The target is the putative NTP binding protein (contains STAS domain) of Plesiomonas shigelloides.

Target sequence: MAERLLWRSEAAPHFALEGELDRETLLSLWPQREKLLPAGESVLDLSRLSRIDSAGLAFLMTLLVDAERRGSQCRLVQVPLAMQTLISLSNLTEIMAPYMPSGTN

Starting minibinder sequence: NALKKLSALLAPTLKAAASGKVSDKRLQEMIDYDVKFLRENEKDIREDFRAKFREMNKDEHSISKEELNRRMENQVDQVIDLMYTIYSALQ

Structure prediction before any mutation:
């Protein structure tokens, strides 16, 4: 029962992503990606992510874009250092800022 | 530089995708333009990433130069893959 990636619904409107988010593990969530986040505002807590790669970051960006297209707003909190490094190196800091409120590290 | 130009192209393309107010045809035209730029300038973009990695790690002295270079090339490959993957996911 050792799931490598788990999407959790906490107390609304809070969600969490646990474990490893990478090219292989994201496939477990891909079919339902448009239904993971509700209408309205939500918070996705990343404090329990132990690993993330470039495919994982792209997946998260897809979730955020799809939600916004449907009039929803999702904020990422507790963003791991590894993810912050990818964002910085790739020059995505300004692009990601609307989804990462002040003090996310 | 080429990395800054890529970011300047990606930002409005993502905003167009997120807005839901841009036709699928127009969004695809924006994606195709950006991907063409990425492909045509990939060598320059990779070098701009390397320069940024070196600046971010200029004070790293606890590992060999060979290991630091290996980490650099892996990170550069990851961020190039990230760019292509973002555009693929928008399609």
């Amino acid at each position: 029962m050792a799931e490598r990636l788990l999407w959790r619904s906490e107390a609304a409107p809070h969600f969490a992503l646990e474990g490893e988010l990478d090219r292989e593990t994201l496939l477990s969530l891909w079919p339902q990606r448009e239904k993971l986040l509700p209408a309205g505002e939500s918070v996705l807590d990343l404090s329990r992510l132990s690993r993330i790669d470039s495919a994982g970051l792209a997946f998260l960006m897809t979730l955020l874009v799809d939600a916004e297209r449907r009039g929803s707003q999702c904020r990422l909190v507790q963003v791991p250092l590894a993810m912050q490094t990818l964002i910085s190196l790739s020059n995505l800091t300004e692009i990601m800022a609307p989804y990462m409120p002040s003090g996310t590290n | 530089n080429a990395l800054k130009k890529l970011s300047a192209l990606l930002a409005p393309t993502l905003k167009a995708a997120a807005s839901g107010k841009v036709s699928d045809k127009r969004l695809q035209e924006m994606i195709d333009y950006d991907v063409k730029f990425l492909r045509e300038n990939e060598k320059d973009i990779r070098e701009d990433f390397r320069a940024k990695f070196r600046e971010m790690n200029k004070d790293e002295h606890s590992i060999s130069k060979e290991e630091l270079n290996r980490r650099m090339e892996n990170q550069v490959d990851q961020v190039i893959d990230l760019m292509y993957t973002i555009y693929s996911a928008l399609q």

All structures and shifts in binding described here are computed predictions, not measurements.

## Mutant 1

Changing the binder by A18->I and V79->I is predicted to weaken binding. I18 still touches target V65 and E68 but loses alanine's backbone hydrogen bond to target R69, while I79 keeps target S90 and loses L89. Either larger side chain could be responsible, and neither is kept.

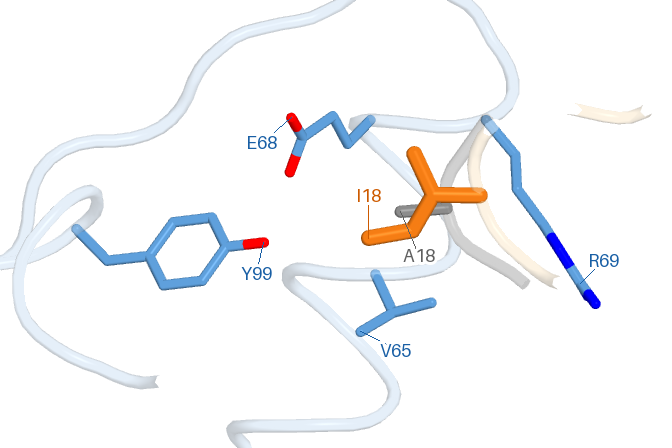
A18->I beside target V65, E68 and R69, with the old side chain gray, the new one orange and target residues blue. Throughout, dashed lines are the polar contacts of just the one model drawn; only those that persist from model to model count as bonds in the text.

## Mutant 2

Together, M83->Y and T85->M are predicted to strengthen binding. Y83 preserves methionine's contact with target L92 and adds a hydrogen bond to the backbone of target S90. Position 85 shifts from target A58 to S54 and A55, and binder D81 loses its salt bridge to target R23. Although their contributions cannot be separated here, both changes enter the parent sequence, the best design so far.

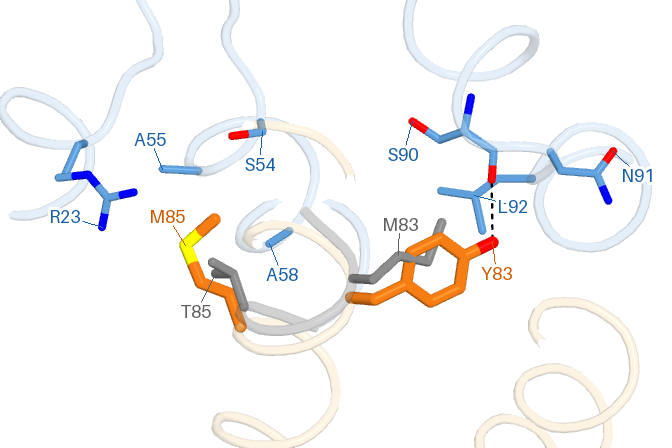
M83->Y and T85->M with target S54, A55, A58, S90 and L92.

## Mutant 3

A18->Y alone is predicted to weaken binding. The tyrosine lies against target V65, E68 and R69, but the backbone hydrogen bond to R69 disappears. A rigid ring may fit poorly where the chains approach so closely, and A18 stays.

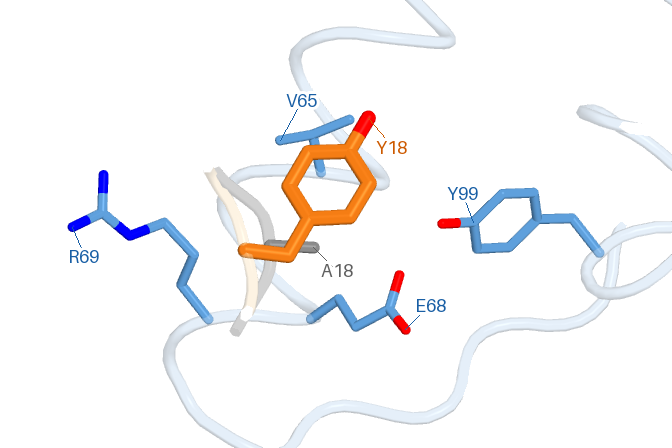
A18->Y near target V65, E68 and R69.

## Mutant 4

With S19->A and Q78->D, predicted binding is essentially unchanged. S19 only grazes target R69, so alanine forfeits little. Position 78 bonds to target S54 through its own backbone, which aspartate does as well. The parent sequence stands.

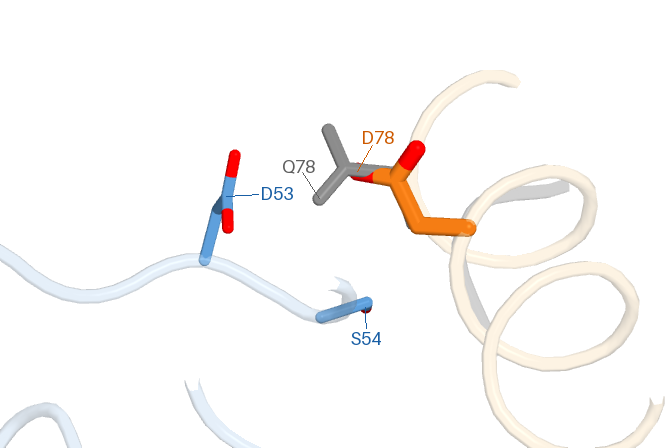
Q78->D beside target D53 and S54.

## Mutant 5

The pair Q78->H and L82->K is predicted to weaken binding greatly and is discarded. The mutant cannot be placed reliably on the target, so its contacts are unknown. In the parent sequence, L82 nestles against target S54, L57 and A58. Burying a charge there is a plausible cause, though H78 may contribute.

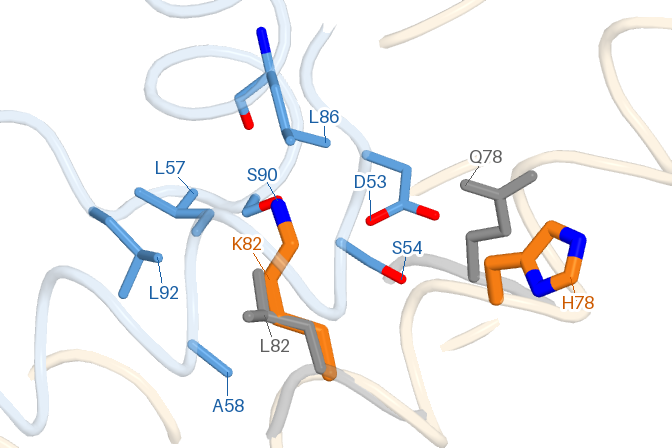
L82->K and Q78->H, laid onto the parent pose, with target D53, S54, L57 and A58.

## Mutant 6

A89->F is predicted to strengthen binding. Alanine reaches only target T62, whereas phenylalanine also meets target L26, W30, A58 and F59. The ring appears to fill a hydrophobic, partly aromatic pocket that a methyl group leaves vacant, shielding nonpolar surface from water. F89 joins the parent sequence.

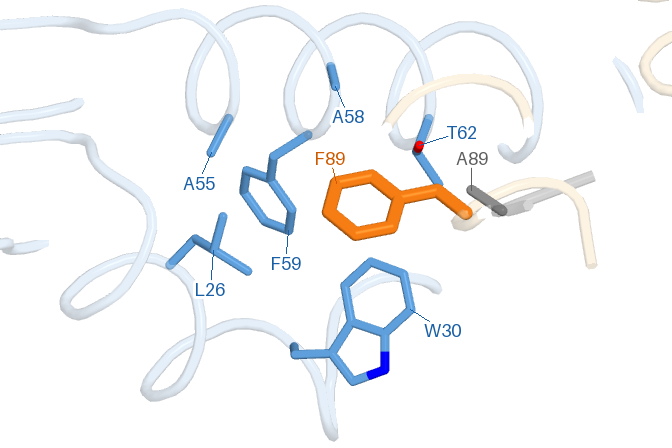
A89->F among target L26, W30, A58, F59 and T62.

## Mutant 7

Combining A17->K with Y83->F leaves predicted binding about level. K17 forms a salt bridge with target D66 but sits near the like charge of target R69. F83 retains target L92 and, lacking a hydroxyl, loses the hydrogen bond to target S90. These effects may be small or may cancel, and neither change is adopted.

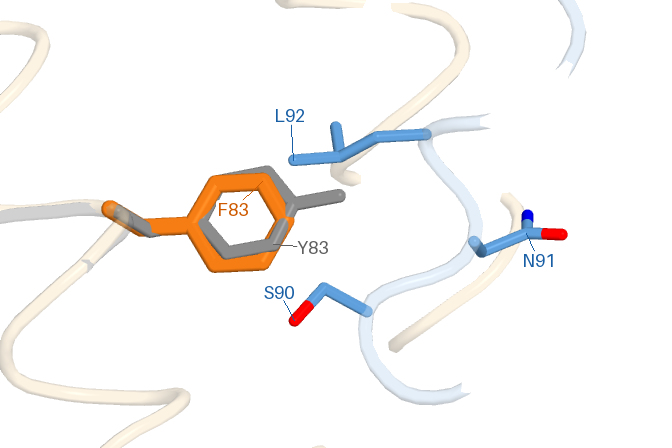
Y83->F beside target S90, N91 and L92.

## Mutant 8

V79->W with Y83->N is predicted to weaken binding. W79 gains a hydrogen bond to the backbone of target S90, but the short, polar N83 makes no lasting contact, giving up target S90 and L92. Uncovering that leucine or accommodating the bulky tryptophan could explain the loss. The parent sequence is retained.

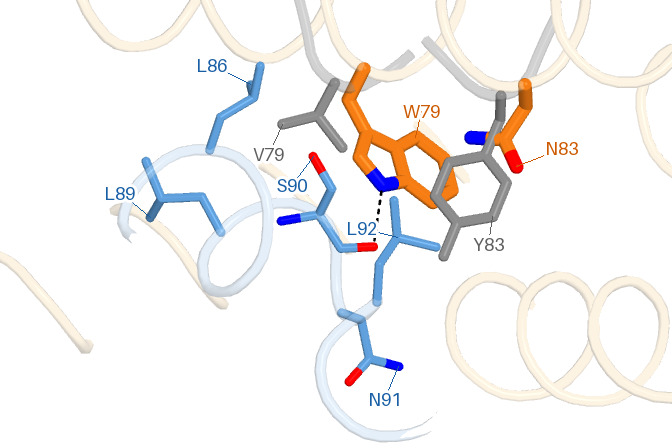
V79->W and Y83->N with target L89, S90, N91 and L92.

## Mutant 9

F49->I, together with the reversion M85->T, is predicted to strengthen binding. Where methionine touches target A55, threonine rests on target A58 and hydrogen-bonds to R23, suiting a partly polar site. Position 49 only brushes target L89 before and after, although binder K52 and M56 now lean against target S88. Either change may matter, and both are carried forward.

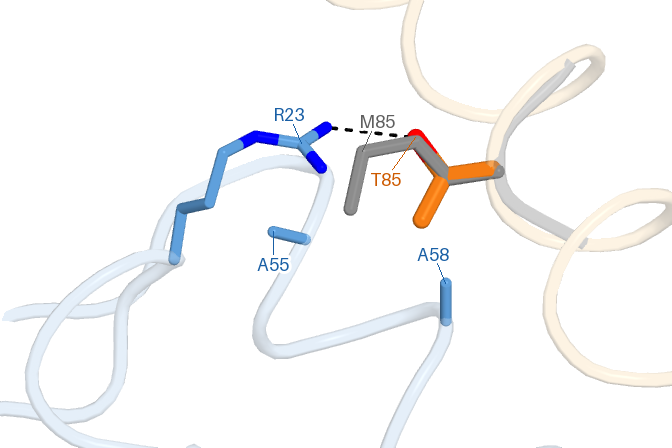
M85->T with target R23, A55 and A58.

## Mutant 10

For I49->V and T85->N, little difference in binding is predicted. V49 remains marginal to target L89, and N85 preserves the hydrogen bond to target R23 while moving from A58 to A55. Binder D81 loses its links to target R23 and S54 without evident net cost. Neither change is kept.

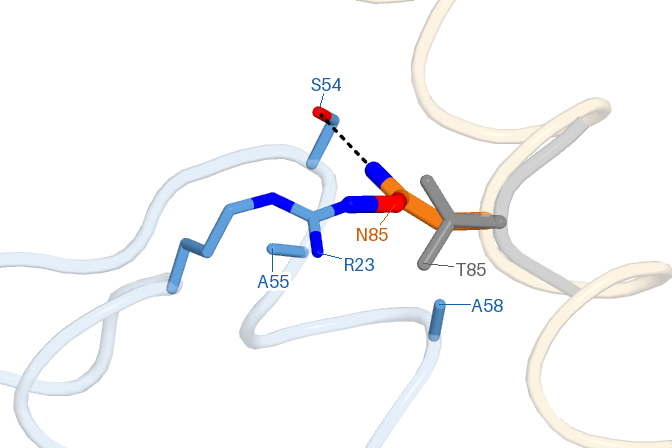
T85->N near target R23, A55 and A58.

## Mutant 11

K52->F has no appreciable effect on predicted binding. Both side chains lie against target S88 and L89, suggesting that the hydrocarbon stem of lysine already supplies what a ring could offer. K52 remains.

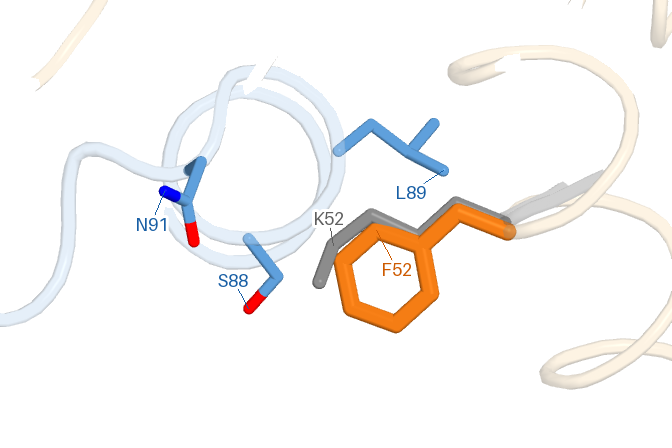
K52->F beside target S88 and L89.

## Mutant 12

Predicted binding holds steady with A17->R and T85->F. Like lysine earlier, R17 pairs with target D66 while approaching the positive R69. F85 trades threonine's hydrogen bond for contact with target R23, S54 and A55, and binder D81 loses its salt bridge. The exchanges appear to balance, and the parent sequence stands.

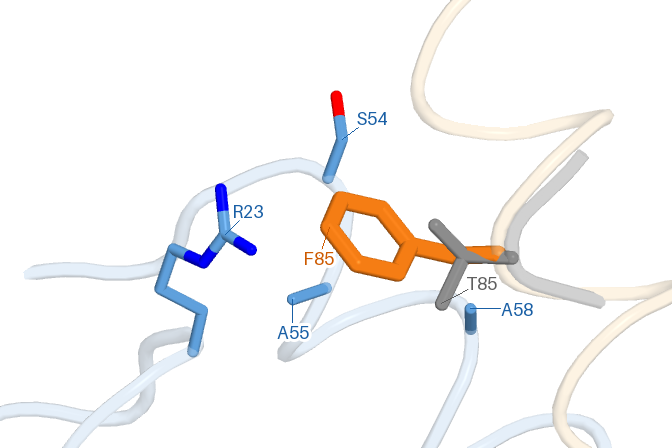
T85->F with target R23, S54 and A55.

## Mutant 13

Introducing K4->E and M56->E is predicted to neither strengthen nor weaken binding. Position 4 hardly reaches target N91 with either charge. E56 replaces methionine's contacts at target S88 and L89 with a hydrogen bond to S88, perhaps an even trade. Both changes are dropped.

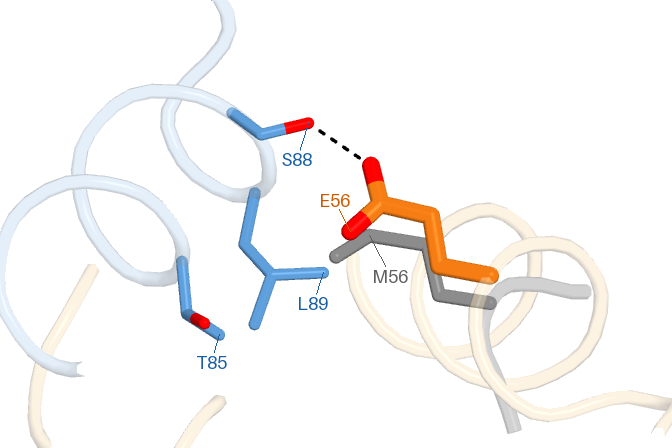
M56->E near target T85, S88 and L89.

## Mutant 14

A17->L and L82->A leave predicted binding much as it is, and are not retained. L17 settles against target V65, while A82 keeps target S54 but no longer reaches L57 or A58. Unless L17 compensates, position 82 seems to tolerate a smaller side chain, so lost leucine contacts alone are unlikely to explain mutant 5.

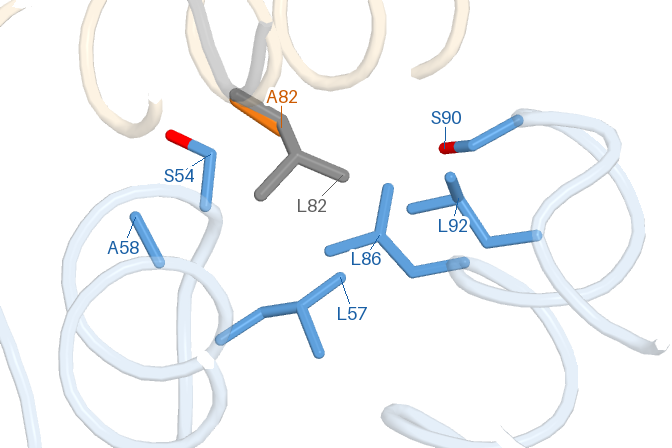
L82->A with target S54, L57 and A58.

## Mutant 15

The double change A17->K and A18->K is predicted to be neutral for binding. The lysines form salt bridges with target D66 and E68, respectively. K18 loses the backbone hydrogen bond to target R69, as isoleucine and tyrosine do, but flexibility and charge pairing may offset this. Both alanines stay.

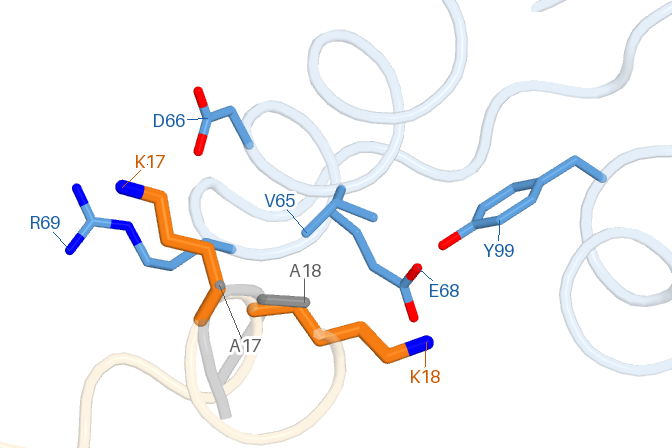
A17->K and A18->K beside target V65, D66, E68 and R69.

## Mutant 16

With F53->M and V79->S, binding is expected to stay about the same. M53 maintains the contact with target L89. S79 gives up valine's nonpolar contacts at target L89 and S90, but its hydrogen bond to S90 may make up the difference. Neither is carried forward.

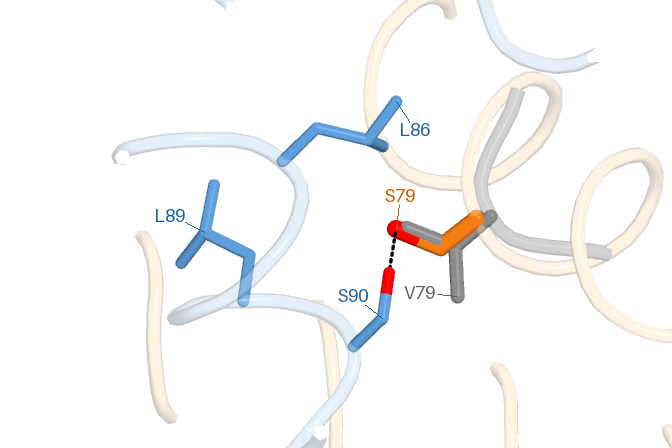
V79->S near target L89 and S90.

## Mutant 17

K52->R paired with I86->V produces no clear shift in predicted binding. R52 still touches target L89, reaches N91 and hydrogen-bonds to the S88 backbone. V86, a carbon shorter than isoleucine, still covers target A58 and M61. These conservative changes largely preserve the interface and are not adopted.

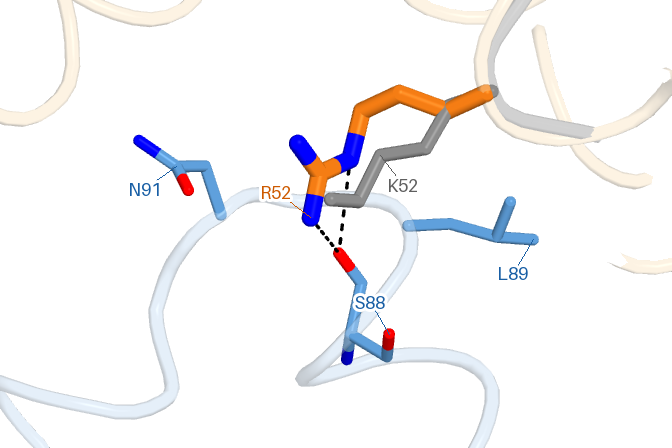
K52->R with target S88, L89 and N91.

## Mutant 18

T85->L is predicted to leave binding about the same. Leucine contacts target R23 and A55 but cannot make threonine's hydrogen bond, and binder D81 loses its bonds to target R23 and S54. Nonpolar contact apparently substitutes for this polar network. T85 stays.

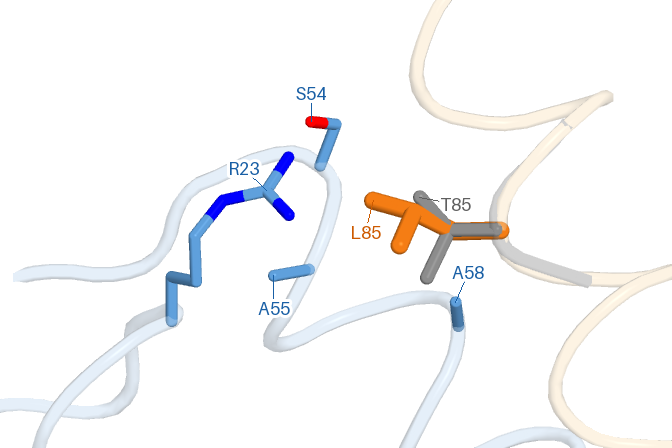
T85->L beside target R23, S54, A55 and A58.

## The preferred interface

Mutant 9 is the best design overall. It differs from the start by F49->I, M83->Y and A89->F, and is predicted to bind far more strongly.

Final sequence: NALKKLSALLAPTLKAAASGKVSDKRLQEMIDYDVKFLRENEKDIREDIRAKFREMNKDEHSISKEELNRRMENQVDQVIDLYYTIYSFLQ

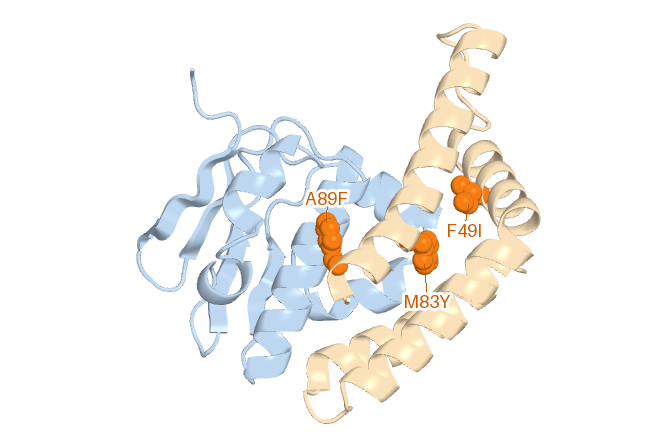
The final complex, with the target pale blue, the binder pale orange and side chains that differ from the start as orange spheres.

The predictions favor a binder whose third helix covers the target's hydrophobic surface. The clearest preference is for phenylalanine at binder position 89, in the pocket lined by target L26, W30 and F59. An aromatic residue at binder position 83 also appears favored against target L92, although tyrosine's hydroxyl may be dispensable. Binder L82 and I86 cover the area around target A58, and smaller nonpolar replacements are tolerated in the pairs tested.

The surrounding positions are more permissive. Binder T85 hydrogen-bonds to target R23, yet asparagine, leucine and phenylalanine fare similarly. Binder positions 52, 53 and 56 accept varied side chains around target L89, and added salt bridges to target D66 or E68 bring no net predicted gain.

The predictions disfavor tyrosine at binder position 18, where alanine allows close backbone contact. With less certainty, because the changes come in pairs, they also argue against isoleucine at 18, side chains larger than valine at 79 and a short polar residue at 83. The combination most strongly disfavored is lysine at 82 with histidine at 78.